The target is a type II toxin-antitoxin system mRNA interferase toxin of the RelE/StbE family, from the Patescibacteria group.

Target sequence: MEIILSHDASKQYKRLPISDKTKINKKLITLYQDPYGGKKLAGELEGIRSLRVWPYCILYAINKKTNMVEMHKIAHRQSVYK

Starting nanobody, numbered sequentially along its chain: EVQLQASGGGLVQAGGSLRLSCAASRSIRSAIELGWYRQAPGKQRELVASIFSDGSTEYPDSVKGRFAISRDNAENTVYLQMNSLKPEDTAVYYCNTDYVILGDFWGQGTQVTVSS

Predicted structure:
């Protein structure tokens, strides 16, 4: 499966410090091996998965029709849960 | 590794149009950002157009309304349509692809010269 980023996720990724990009890249590599590894969310976020990379969360979906992981957001954990 | 081949430059009169092409050796579908940059002699390289994986685009004010970036994922090609060209648009134009994990890659550039 390929990973594609939304406009928002792309901008969030590009603004990250190099050290955070390194951590995020390591976690994203695990999605190539297991796209279903993130926590499955419920309710209005049904079909969205969360992958934790302190201090961030990656929100993504799996599009089975296109065989792609679609990253929607890379958000700081404080802003996501509060 | 991604190789980029930019083409379509040349000499054009002010008010004219050119279409630049950038062929990529790898799928551009997963690129987080595809872009065109330009550099005139003695100036810094500047962004002139970006397109993201969701199809959204960004332009600086200097070219907004005159330039249009597009992508053809099936052909692994990015385009820059340049209309209403001005002498100040004269530069070497470079295409760029930015991939998550892999990083960014640059083409060798194509010369655009706009005569008054």
């Amino acid at each position: 499966m390929e990973i594609i980023l939304s406009h928002d996720a792309s901008k969030q990724y590009k603004r990250l410090p190099i050290s955070d990009k390194t951590k995020i890249n390591k976690k994203l590599i695990t999605l190539y091996q297991d796209p279903y590894g993130g926590k499955k969310l419920a309710g209005e976020l049904e079909g969205i998965r969360s992958l934790r990379v302190w201090p961030y969360c990656i929100l993504y979906a799996i599009n089975k029709k296109t065989n792609m992981v679609e990253m929607h957001k890379i958000a700081h954990r404080q802003s996501v849960y509060k | 590794e991604v190789q980029l081949q930019a083409s379509g430059g040349g000499l054009v009169q002010a008010g004219g149009s050119l279409r630049l092409s950038c062929a990529a050796s790898r799928s551009i579908r997963s690129a987080i950002e595809l872009g065109w940059y330009r550099q005139a002699p003695g100036k810094q390289r500047e962004l002139v157009a970006s397109i993201f994986s969701d199809g959204s685009t960004e332009y600086p004010d200097s070219v907004k309304g005159r330039f249009a970036i597009s992508r053809d994922n099936a052909e692994n090609t990015v385009y820059l349509q340049m209309n209403s060209l001005k002498p100040e648009d004269t530069a070497v134009y470079y295409c760029n692809t930015d991939y998550v994990i892999l990083g960014d890659f640059w083409g060798q550039g194509t010369q655009v010269t706009v005569s008054s």

All structures and binding effects here are model predictions, and none is an experimental finding.

Q: The starting nanobody is the first reference. It has no reliably modelled position on the target, so Asp98 in its CDR3 has no known partners. Is D98L predicted to hurt binding?

A: No, it is essentially neutral. Trading a negative charge for a hydrophobic side chain leaves the binding mode unresolved, and the mutation is not kept.

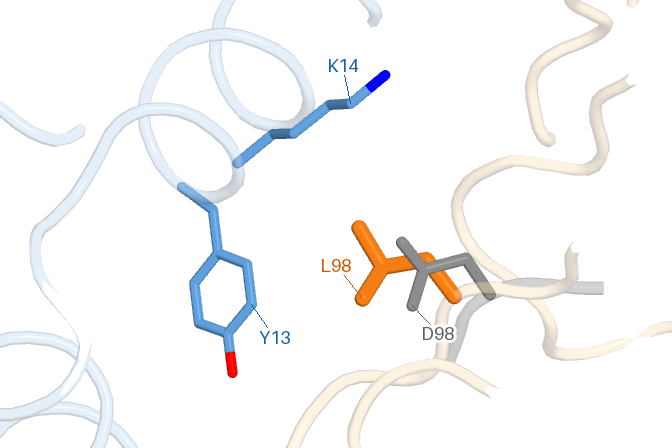
D98L near target Tyr13 and Lys14, with the old side chain gray, the new one orange and target residues blue. The close-ups each come from a single predicted structure, whose polar contacts are dashed; a bond that most other predictions lack is treated as absent in the text.

Q: Binder Phe52 and Ser56, in CDR2, also lack defined contacts. With F52I and S56Y together, would you expect a stronger or weaker binder?

A: Weaker, by prediction. The placement remains uncertain, so contacts cannot explain the decline or assign it to either mutation.

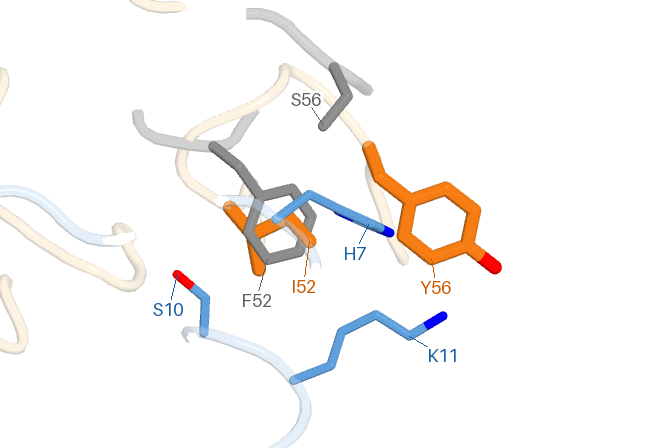
F52I and S56Y with target His7, Ser10 and Lys11.

Q: Binder Ile32 in CDR1, like Asp98, has no established partners. How do I32V and D98E together change predicted binding?

A: They boost it greatly, and the nanobody now docks convincingly. Val32 rests against target Ser10, Tyr13 and Lys14, and its backbone hydrogen-bonds to Ser10. Glu98 forms salt bridges with target Lys14 and Lys21. The smaller valine may fit closer to this helical surface while the longer glutamate reaches the lysines, but their contributions cannot be separated. Both enter the reference.

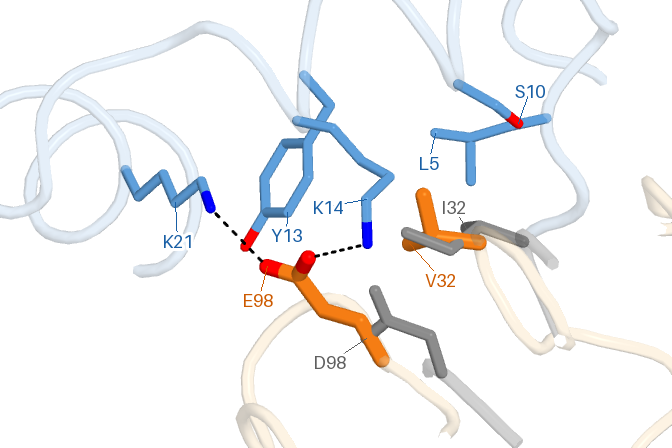
I32V and D98E with target Leu5, Ser10, Tyr13, Lys14 and Lys21.

Q: Val100 in the binder's CDR3 nestles against target Leu5, Tyr13 and Leu28. Where does V100L stand relative to the reference in predicted binding?

A: Behind it. Leucine keeps those partners and adds target Ile3, yet the extra contact brings no benefit. This hydrophobic patch between strand and helix probably suits the more compact valine.

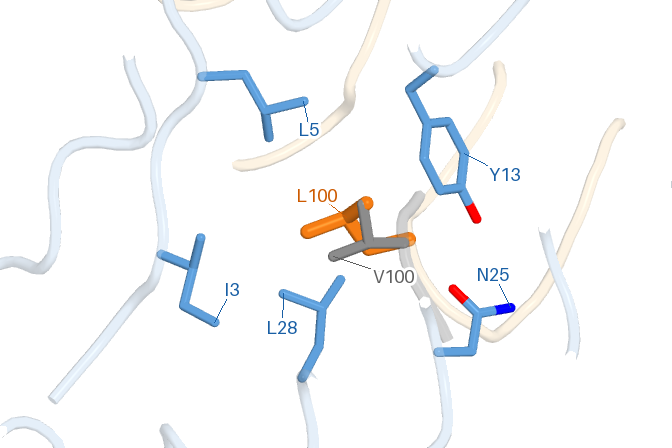
V100L with target Ile3, Leu5, Tyr13, Asn25 and Leu28.

Q: Another trial at binder Val100, still against target Leu5, Tyr13 and Leu28, is V100W. Is it predicted to hurt binding?

A: Yes, binding suffers badly, and the model can no longer place the nanobody reliably. The indole ring is probably too bulky for a site where even leucine is unfavorable.

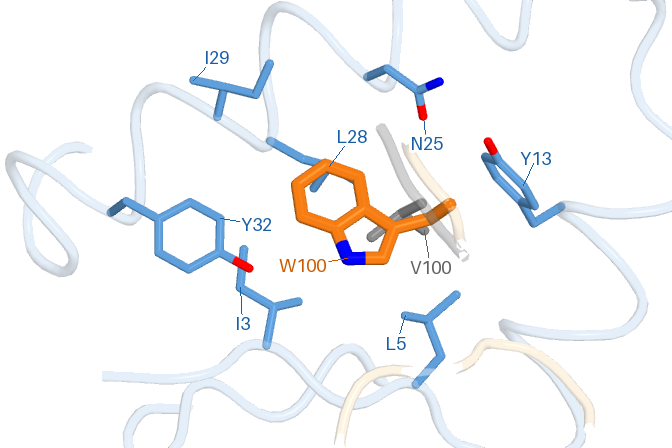
V100W with nearby target residues, including Leu5, Tyr13, Leu28 and Tyr32.

Q: Asp54 in the binder's CDR2 touches target His7. Would D54Y give a stronger or weaker binder in the model?

A: Stronger. Tyr54 lies along target Ile4, Leu5 and Ser6, where a strand runs into a loop. Its broad ring likely covers this stretch better than a short, charged aspartate, outweighing the loss of binder Ser53's hydrogen bond to the target Leu5 backbone. D54Y joins the reference.

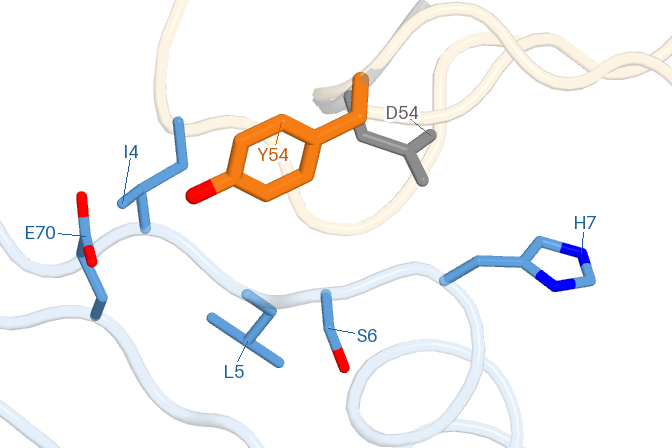
D54Y with target Ile4, Leu5, Ser6, His7 and Glu70.

Q: Binder Ser30 in CDR1 only grazes target Glu2 and Ile3, while Tyr54 covers Ile4, Leu5 and Ser6. How do S30Y and Y54H change predicted binding?

A: They erode it. Tyr30 leans on target Glu2 and Met68. His54 still touches Ile4 and Ser6, and both it and binder Ser53 hydrogen-bond to the target Leu5 backbone. However, binder Arg29 loses its salt bridge to Glu2 and its contact with Met68. Tyr30 may displace the arginine, though the smaller ring at 54 could also contribute.

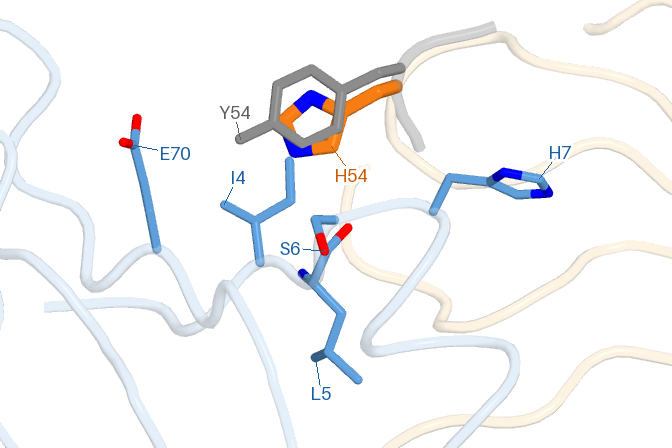
Y54H with target Ile4, Leu5, Ser6, His7 and Glu70.

Q: Binder Phe52 now sits against target His7, Ser10 and Lys11, and Tyr54 against Ile4, Leu5 and Ser6. Where does the variant with F52L and Y54F stand in predicted binding?

A: Far behind the reference, with no dependable docking. Leucine may cover the helix less well than a flat ring, or the tyrosine hydroxyl may matter. This trial cannot distinguish the two.

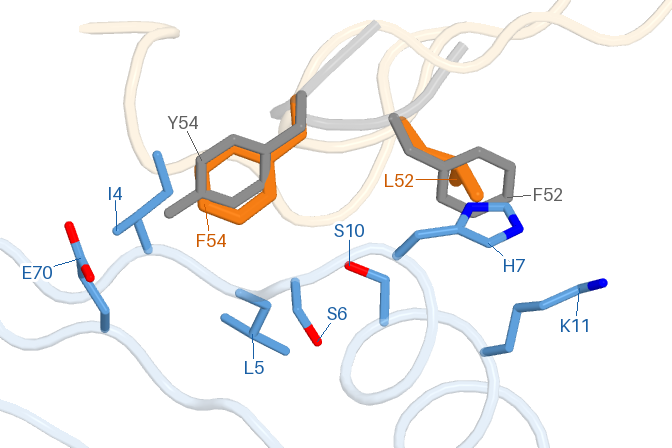
F52L and Y54F with target Ile4, Leu5, Ser6, His7, Ser10 and Lys11.

Q: Binder Val32 contacts target Leu5, Ser10, Tyr13 and Lys14, with a backbone hydrogen bond to Ser10. Its neighbor Glu33 forms a salt bridge with Lys14. Are V32L and E33F together predicted to hurt binding?

A: Yes, severely, and the binding mode becomes uncertain. Leucine may crowd a close fit, and phenylalanine cannot supply the charge that pairs with Lys14. Either or both could be responsible.

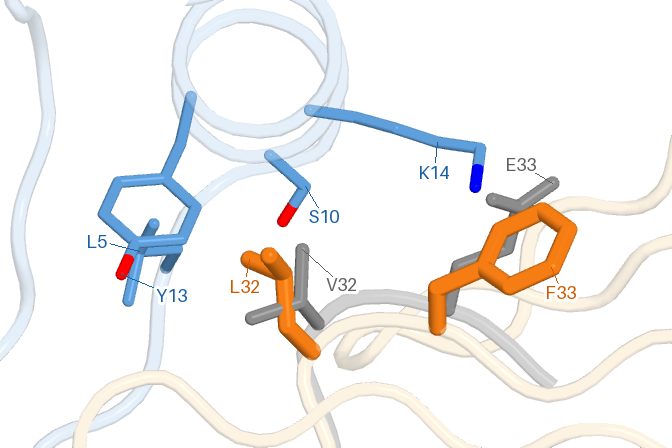
V32L and E33F with target Leu5, Ser10, Tyr13 and Lys14.

Q: Arg29 in the binder's CDR1 forms a salt bridge with target Glu2 and rests on Met68. Would you expect R29S to make a stronger or weaker binder?

A: Much weaker, in the prediction. Ser29 hydrogen-bonds to Glu2, while binder Ser53 and Ser56 gain hydrogen bonds to the target Leu5 backbone and His7, respectively. These apparently cannot replace the arginine's charge and reach.

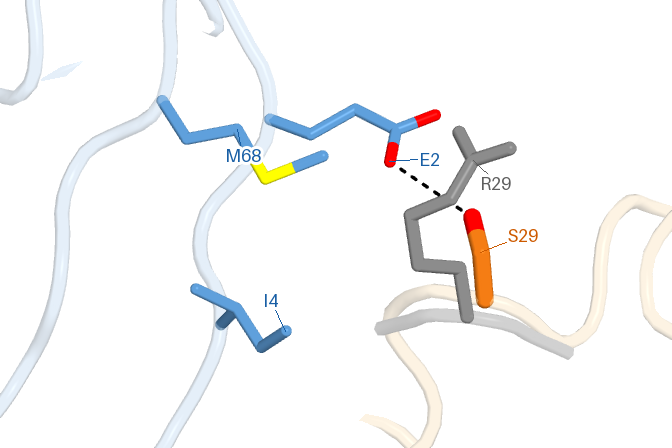
R29S with target Glu2, Ile4 and Met68.

Q: Binder Val100 continues to contact target Leu5, Tyr13 and Leu28. How does V100N change predicted binding?

A: It erodes it sharply, leaving no trustworthy placement. Asparagine is close to valine in size, so the likely problem is burying a polar amide among hydrophobic side chains.

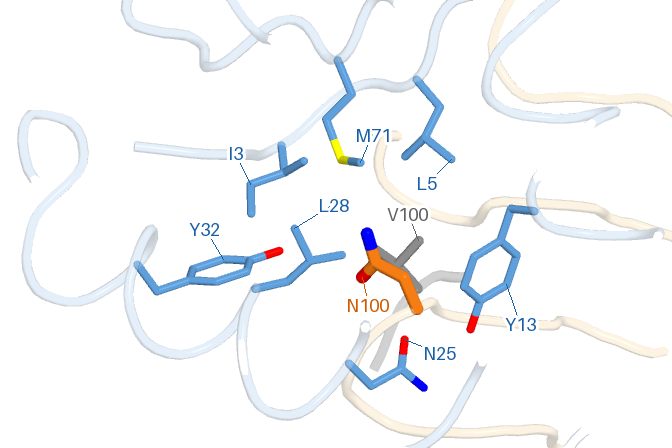
V100N with nearby target residues, including Ile3, Leu5, Tyr13 and Leu28.

Q: Binder Ser56 only brushes target His7. Where does S56N stand relative to the reference in predicted binding?

A: Ahead of it. Asn56 makes fuller contact with His7, probably because it reaches slightly farther while staying compact and polar. S56N is carried forward.

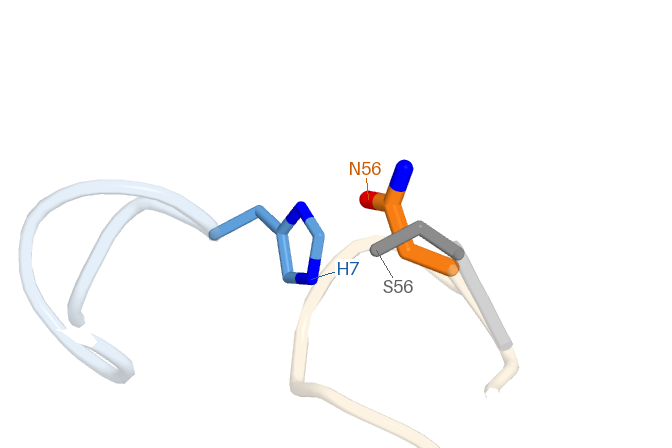
S56N beside target His7.

Q: The reference now carries Tyr54 and Asn56, and its Val100 still meets target Leu5, Tyr13 and Leu28. Is V100L predicted to hurt binding in this setting?

A: Yes, binding suffers again. Leucine adds target Ile3 to the same partners, as before. The repeat suggests that the preference for valine is local and survives the changes in CDR2.

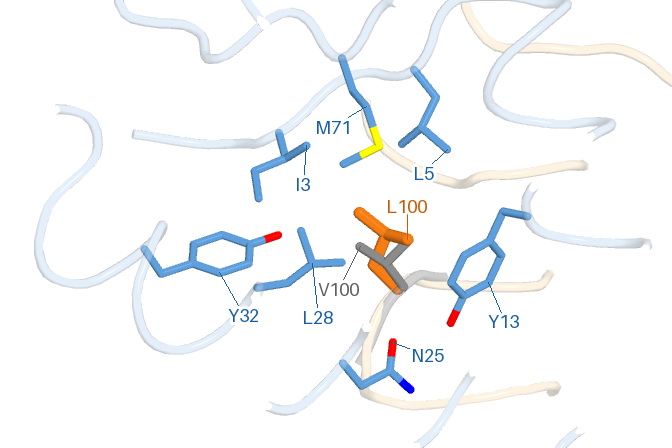
V100L with nearby target residues, including Ile3, Leu5, Tyr13, Leu28 and Met71.

Q: Binder Phe52 lies against target His7, Ser10 and Lys11. Would F52S alone give a stronger or weaker binder in the model?

A: Much weaker, and the nanobody loses its defined position. Serine probably leaves this helical face uncovered. This trial isolates position 52, and its result agrees with the declines in the pairs containing isoleucine or leucine there.

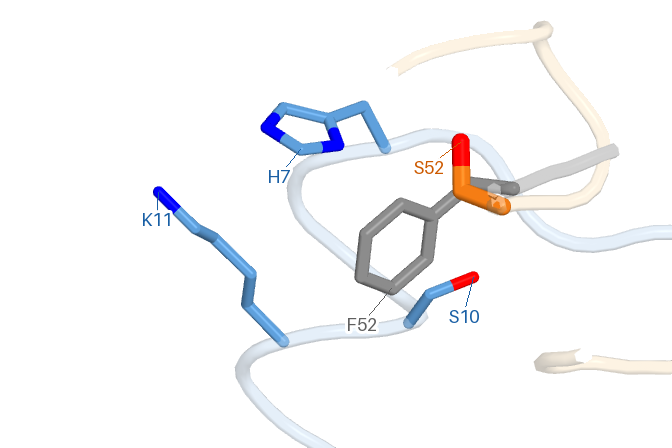
F52S with target His7, Ser10 and Lys11.

Q: Binder Ser30 has only glancing contact with target Glu2 and Ile3, and Asp104 in CDR3 has no lasting partner on the target. How do S30N and D104E change predicted binding?

A: They boost it. Asn30 hydrogen-bonds to target Glu2 and the Ile3 backbone and touches Ile4, although binder Arg29 leaves Met68. Glu104 also lacks a lasting target partner. An amide suited to the exposed strand is the likelier explanation, but neither mutation is tried alone. Both enter the reference.

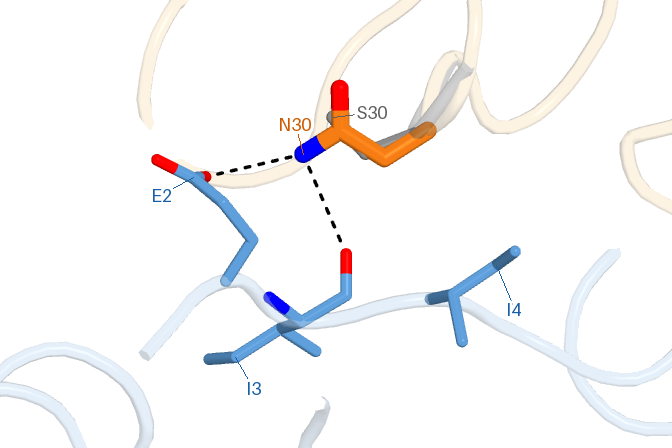
S30N with target Glu2, Ile3 and Ile4.

Q: In the binder's CDR3, Tyr99 skims target Tyr13. Ile101 contacts target Asn25, Leu28, Ile29 and Tyr32, with a backbone hydrogen bond to Asn25. Where does the variant with Y99M and I101V stand in predicted binding?

A: Behind the reference. Met99 likewise only skims Tyr13. Val101 keeps the hydrogen bond and its contacts with Asn25 and Ile29, but loses Leu28 and Tyr32. Reduced hydrophobic coverage plausibly explains the decline, though Y99M may contribute.

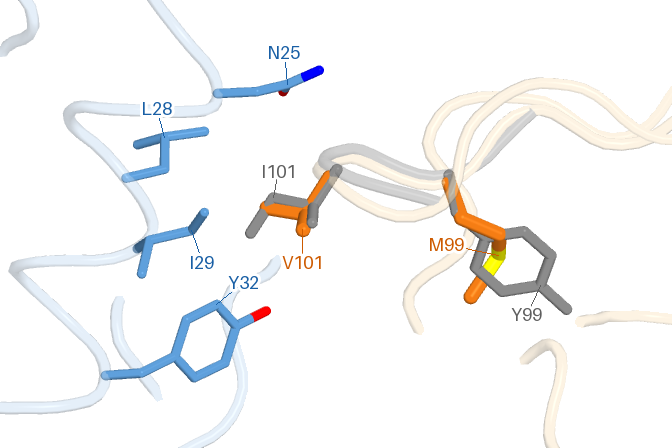
Y99M and I101V with target Asn25, Leu28, Ile29 and Tyr32.

The best design overall carries S30N, I32V, D54Y, S56N, D98E and D104E. It has a confidently modelled interface and is predicted to bind far better than the starting nanobody.

Final sequence: EVQLQASGGGLVQAGGSLRLSCAASRSIRNAVELGWYRQAPGKQRELVASIFSYGNTEYPDSVKGRFAISRDNAENTVYLQMNSLKPEDTAVYYCNTEYVILGEFWGQGTQVTVSS

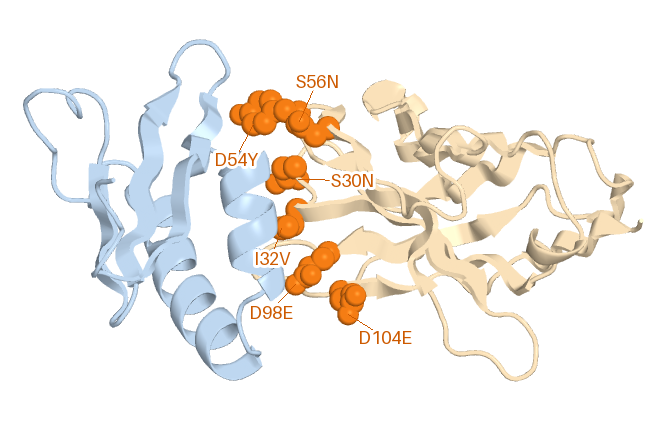
The final complex, with the target pale blue, the binder pale orange and side chains that differ from the start as orange spheres.

On this target, the predictions favor closely fitted hydrophobic side chains supported by complementary charges. Binder position 100 wants a small hydrophobic residue, valine, against target Leu5, Tyr13 and Leu28. Val32 fits beside target Ser10 and Tyr13, while Ile101 spans the helix from target Asn25 to Tyr32. Aromatic rings suit CDR2, with Phe52 on target His7, Ser10 and Lys11, and Tyr54 along target Ile4 to Ser6.

Binder glutamates meet the target's lysines: Glu33 pairs with Lys14, Glu58 with Lys11, and Glu98 with Lys14 and Lys21. Asparagines suit binder position 30, against the target's first strand, and position 56, beside His7. Arg29 appears worth retaining given the cost of shortening it, although it is not prominent in the final interface.

The clearest things to avoid in these models are extra bulk or polarity at binder position 100, and serine in place of Phe52 or Arg29. Paired mutations also argue, less directly, against enlarging Val32, removing Glu33's charge or shortening Ile101.